# Reading a minibinder's interface with a SUKH-3 immunity protein

Target, a bacterial SUKH-3 immunity protein: MCYSFNDVIKERLLINGWYPNRSINIDKYLSALEDKGYYVHHNAMKFFHNLGGIKVEHEAYADPTDIDVSDFTPTKPADWLDPLWVEHYENIIENRLCPIGIGFSEHMTFFLSESGGFYGGYDDYFCLIGNDVESALQNLFFVHDFSQLEK

Starting minibinder: NEHVAHRLRRSRFQHKVLRRLAGPHVAADLQALGEYLAEIERKVAGGTVTDAEFDEFDRRYEAISEAIFAA

The predicted pose of the binder on its target:
Amino acid sequence: MCYSFNDVIKERLLINGWYPNRSINIDKYLSALEDKGYYVHHNAMKFFHNLGGIKVEHEAYADPTDIDVSDFTPTKPADWLDPLWVEHYENIIENRLCPIGIGFSEHMTFFLSESGGFYGGYDDYFCLIGNDVESALQNLFFVHDFSQLEK
Amino acid sequence: NEHVAHRLRRSRFQHKVLRRLAGPHVAADLQALGEYLAEIERKVAGGTVTDAEFDEFDRRYEAISEAIFAA
């Protein structure tokens, strides 16, 4: 089932090589993630098929003259995440997480929960970006209204 | 110093994560790590901390992490 992105999000994705029925081969993502012990749940599989490898430039929240890049490639974060940190984040939300990318100058790891929530984690900062992928991309690219989940 | 502040915040978080997830088989090592973190905090306040102290903290953290997963 495809995502239901609004026109503004679609335009941003299209200029970065995305298209609505995109479905790429994800074998290298699966290998990297499963080798590190991650459960690549159904919502993560859907995300990787459609959005995997897409990189989106957008304005930085704290400084609109700066550019952030959101990179929906999981192999780097799968390689360098501390599994105890991921377990800690999972305990906060009581749900399984799969790393799905990086952003904020490679400081923040993006995660998708098994239930479909979209999260960001950077050390002791853990936040909800959106309750689904559609709202998360709106927030990540434009609104920047993140709900910190632990202090 | 921004670099030092970032490293200290990370060490504090690593210690917090271990306190939540560690069982009794690493309790002594975790206590020792907490005491080492307190020494790092004093050196930060005194302006004498180096990356070597943070690197040693990281080594101890990794050892405790491995012991948790081995159990």

The target site combines a helical patch (P83, L84, W85, E87, H88) with acidic loop residues (D82, D123, D124). The binder meets it with helices 1 and 3. The binder has 71 residues, so every higher number below belongs to the target.

All structures and outcomes here are computed predictions, with nothing measured in a lab. Each candidate is made from the best design so far and compared with it, and mutations carry forward only where stated.

## 1. What does R20Q/G34A do?

In helix 1, R20 rests against target H88 and forms a salt bridge with E150, while G34 in helix 2 has no steady target contact. The pair is predicted to diminish binding. No reliable pose emerges, and neither mutation can be blamed alone.

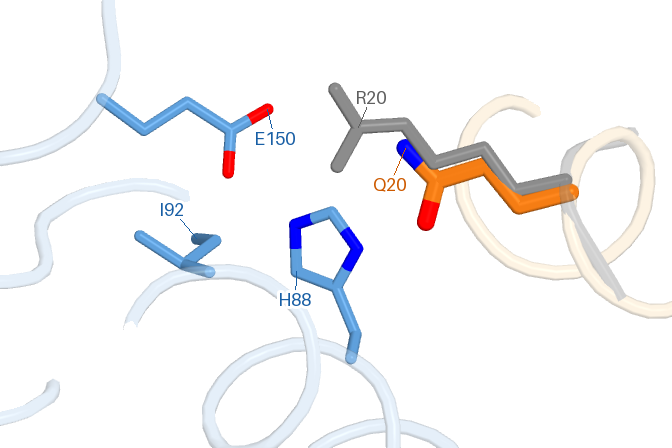
R20Q is overlaid on the earlier pose, with the old side chain gray, the new one orange and target H88, I92 and E150 blue. These views use one predicted model apiece and draw its polar contacts as dashes; only those that persist from model to model count as bonds in the text.

## 2. How does R10F/F13K fare?

Both helix 1 residues touch target W85. R10 also pairs with D123, and F13 lies against H88, D123 and D124. The candidate underperforms in silico. Its placement is uncertain, but trading a well-surrounded ring for a charged lysine may contribute, as may removing the salt bridge.

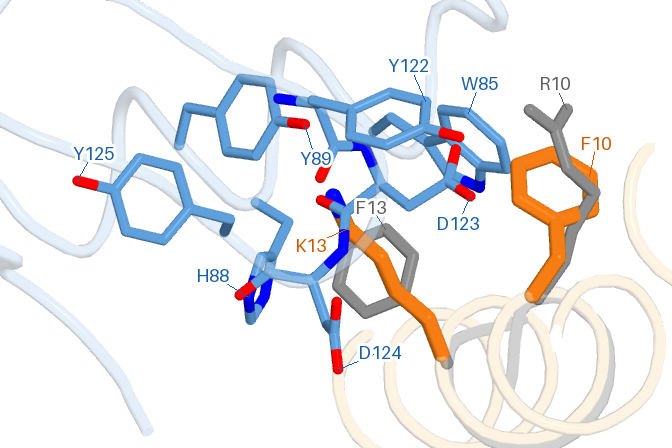
R10F/F13K is overlaid on the earlier pose near target W85, H88, D123 and D124.

## 3. What follows from F69K?

F69 in helix 3 sits against target P83 and L84. Lysine outperforms it in silico, and F69K is kept. K69 only grazes D82, P83 and L84, so the gain may come from placing a positive charge near acidic D82.

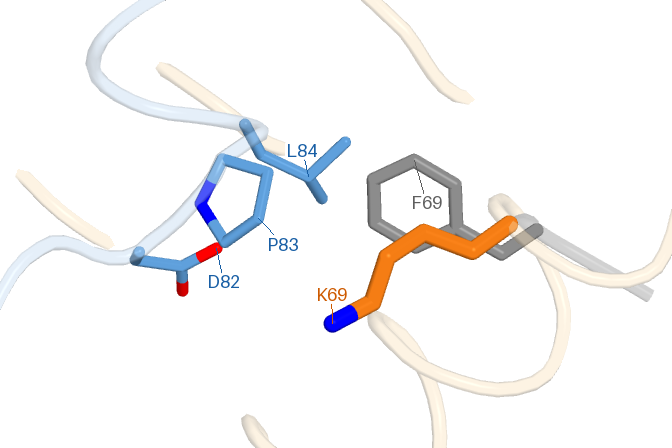
F69K is shown with target D82, P83 and L84.

## 4. What happens with Y61H?

Y61 in helix 3 leans on target D82 and hydrogen-bonds to both D82 and W85. Histidine is predicted to diminish binding sharply. The complex has no dependable pose, possibly because the shorter side chain cannot reach the partners of tyrosine's hydroxyl.

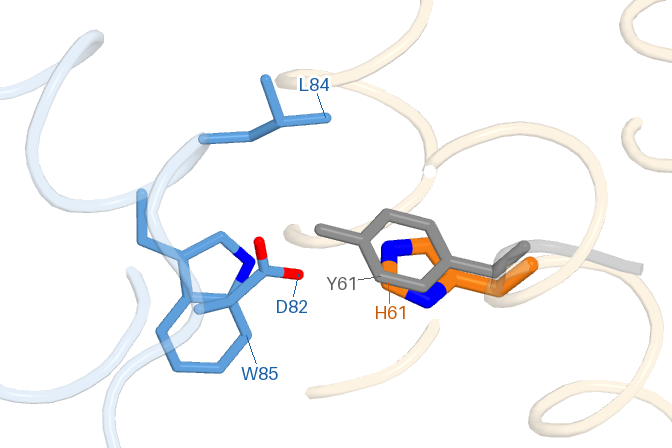
Y61H appears beside target D82, L84 and W85.

## 5. What does R20E change?

This mutation reverses the charge of binder R20, which contacts target H88 and E150. It is predicted to boost binding greatly and joins F69K in the best design so far. E20 hydrogen-bonds to H88 and N91. A carboxylate accepts hydrogen bonds well, and these partners appear to be worth more than the old salt bridge.

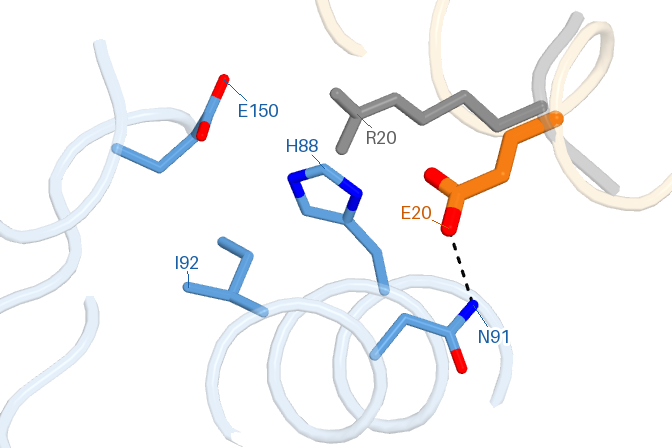
R20E is shown among target H88, N91, I92 and E150.

## 6. How does H6K compare?

H6 in helix 1 only brushes target Y122 and D123. Predicted binding is essentially unchanged, so H6 stays. K6 makes similarly faint contact with H107 and Y122, suggesting that neither side chain contributes much here.

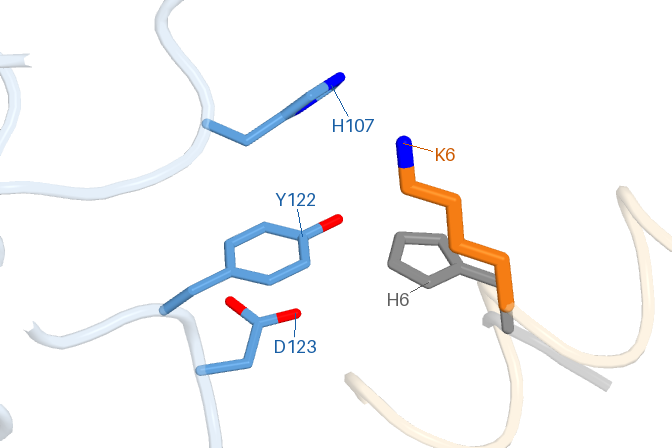
H6K appears with target H107, Y122 and D123.

## 7. What comes of A5H/Q14M?

In helix 1, A5 has no lasting contact with the target, while Q14 lies against W85. The candidate outperforms the best design so far in silico, and both mutations carry forward.

H5 still has no steady partner, M14 keeps the W85 contact, and binder R10 loses its salt bridge to D123. Nonpolar methionine plausibly suits the tryptophan ring better than glutamine does, though the paired change leaves the credit unassigned.

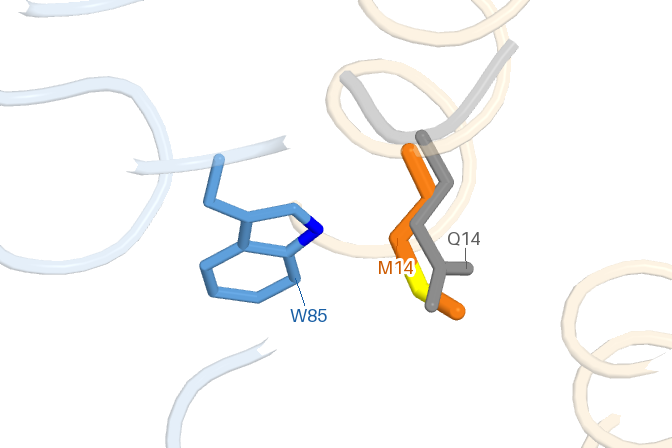
Q14M is shown beside target W85.

## 8. What is the effect of E20L?

Binder E20 hydrogen-bonds to target H88 and N91. With leucine, the design underperforms by a wide margin in silico. No trustworthy pose results, but a hydrocarbon side chain cannot make those bonds, which likely explains the loss.

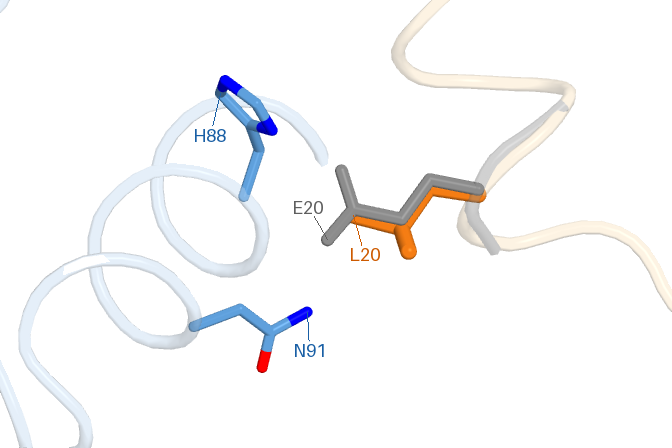
E20L is overlaid on the earlier pose beside target H88 and N91.

## 9. How does F13Y/E20R fare?

Binder F13 nestles among target W85, H88, D123 and D124, while E20 bonds to H88 and N91. Together the mutations are predicted to diminish binding greatly, and the pose is uncertain. Restoring arginine undoes the favorable change in candidate 5 and could account for the drop, leaving the effect of tyrosine's added hydroxyl unknown.

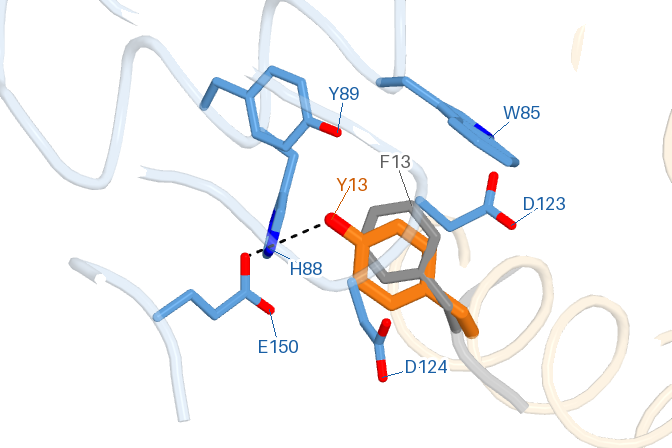
F13Y appears among target W85, H88, Y89, D123 and D124.

## 10. What does R9W do?

R9 in helix 1 lies along target D124 and forms a salt bridge with it. Tryptophan underperforms in silico. W9 still touches D124 but cannot pair with its charge. That pairing seems to matter, since the candidate falls behind even though binder R10 regains its bridge to D123.

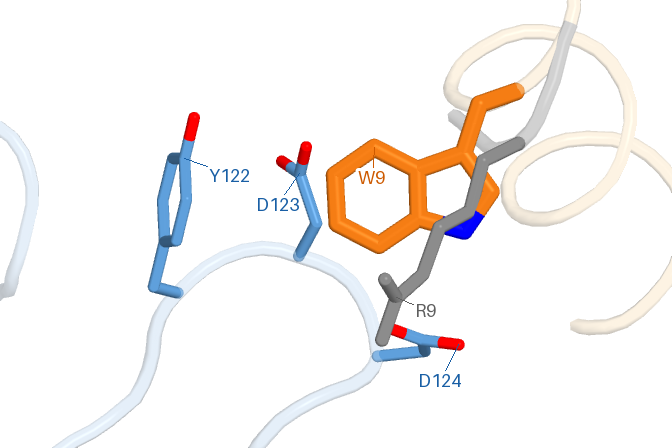
R9W is shown with target Y122, D123 and D124.

## 11. What happens with L21V?

L21 in helix 1 fits against target L84 and E87. The mutation is predicted to diminish binding steeply. V21 reaches only L84, binder E20 loses its bond to N91, and K69 loses contact with L84, although R10 again bridges to D123. Leucine's extra reach probably helps seat the surrounding interface, and valine is also less suited to helices.

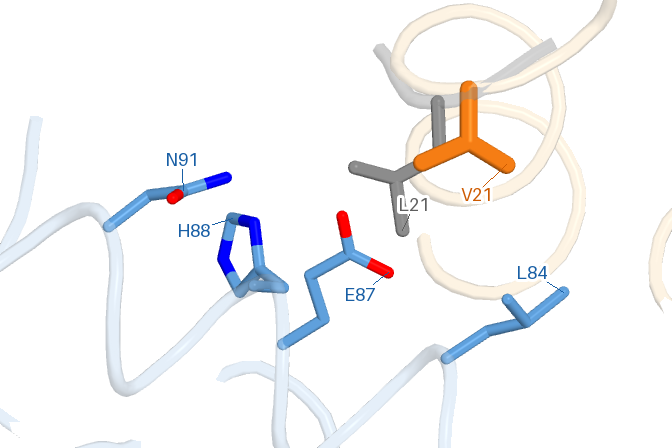
L21V appears near target L84, E87, H88 and N91.

## 12. What follows from R9F/Y61S?

Binder R9 pairs with target D124, and Y61 hydrogen-bonds to D82 and W85. In silico, this candidate underperforms severely. It cannot be placed with confidence. Phenylalanine lacks arginine's charge and serine lacks tyrosine's reach, so both may contribute, in keeping with candidates 10 and 4.

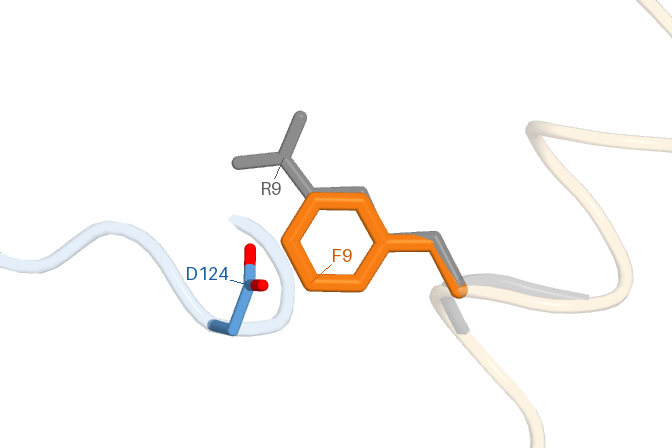
R9F is overlaid on the earlier pose next to target D124.

## 13. How does R10S compare?

In the best design so far, R10 rests on target W85 and D123. Serine is predicted to diminish binding. S10 hydrogen-bonds to D123 but no longer meets W85, suggesting that the bond cannot make up for the lost packing.

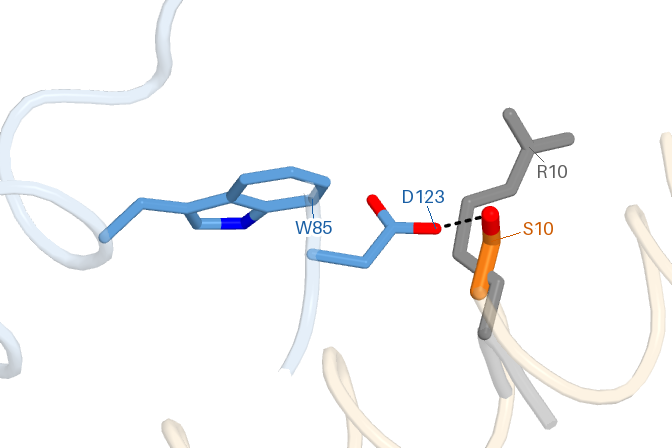
R10S is shown with target W85 and D123.

## 14. How does R10H compare?

Histidine replaces the same binder arginine against target W85 and D123. This mutation is predicted to boost binding and is kept. H10 retains both contacts and hydrogen-bonds to D123, apparently combining a ring's packing surface with the polar contact that serine offers. Elsewhere, binder Y61 gains packing against W85, while R9 loses packing against D124 but keeps its salt bridge.

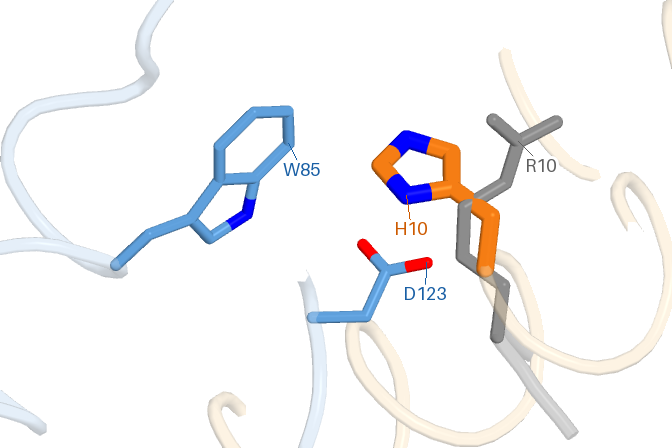
R10H is shown with target W85 and D123.

## 15. What does Y61D change?

Binder Y61 now both presses against and hydrogen-bonds to target D82 and W85. The aspartate candidate underperforms in silico. D61 loses these interactions and puts a negative charge close to D82, probably adding repulsion.

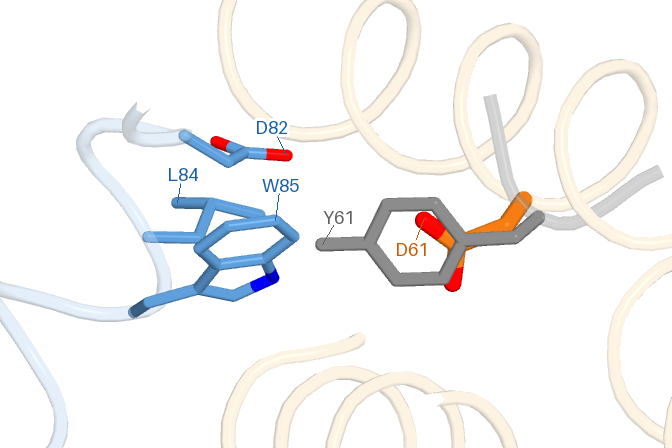
Y61D appears beside target D82, L84 and W85.

## 16. What comes of F13M/M14L?

Binder F13 contacts target W85, H88, Y89, D123 and D124, and M14 adjoins W85. The pair is predicted to diminish binding substantially, and no reliable pose is found. Both replacements are nonpolar, so shape or aromatic character likely matters, though the two effects cannot be separated.

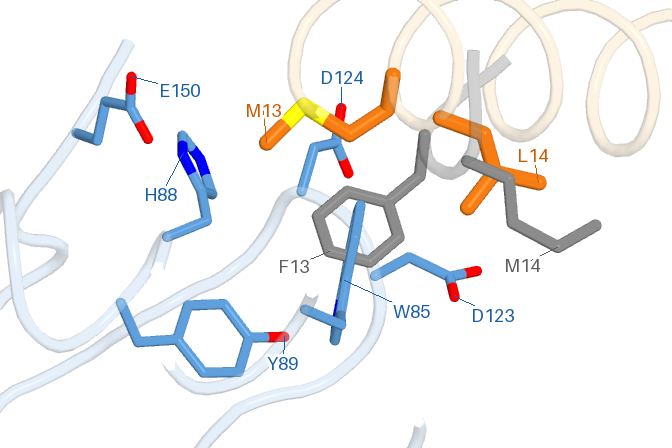
F13M/M14L is shown among target W85, H88, Y89, D123 and D124.

## The resulting design and what the target favors

The best design overall carries A5H/R10H/Q14M/R20E/F69K and far outperforms the starting design in silico, with a confidently predicted interface.

Its sequence: NEHVHHRLRHSRFMHKVLRELAGPHVAADLQALGEYLAEIERKVAGGTVTDAEFDEFDRRYEAISEAIKAA

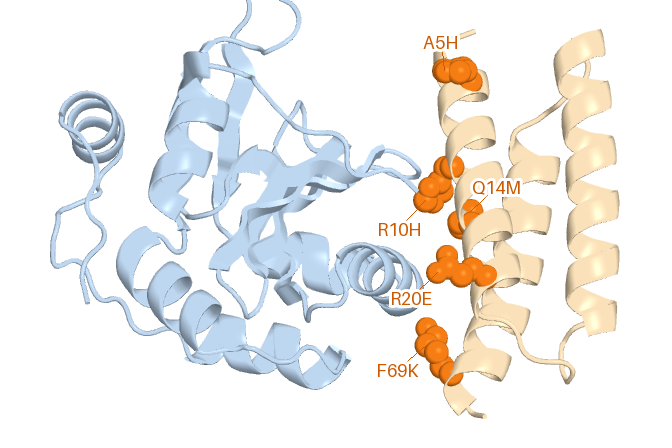
The final complex is shown with the target pale blue, the binder pale orange and the side chains that differ from the start as orange spheres.

On binder helix 1, the predictions favor a nonpolar face against target L84, W85 and H88, made of F13, M14, V17 and L21. The evidence for leucine at 21 is direct, whereas positions 13 and 14 change only in paired mutations and V17 is never varied. Polar partners flank this face: a positive side chain at 9 for D124, a histidine at 10 that touches W85 and bonds to D123, and a glutamate at 20 for H88 and N91.

On helix 3, they favor tyrosine at 61, reaching target D82 and W85, and lysine over phenylalanine at 69. In the final model, binder K69 forms a salt bridge with D82, S65 hydrogen-bonds to the same aspartate, and I68 rests on L84.

The predictions argue against shortening the side chains at 21 or 61, placing an acid beside target D82, or giving up the charge at 9. They also disfavor serine at 10 and leucine or arginine at 20.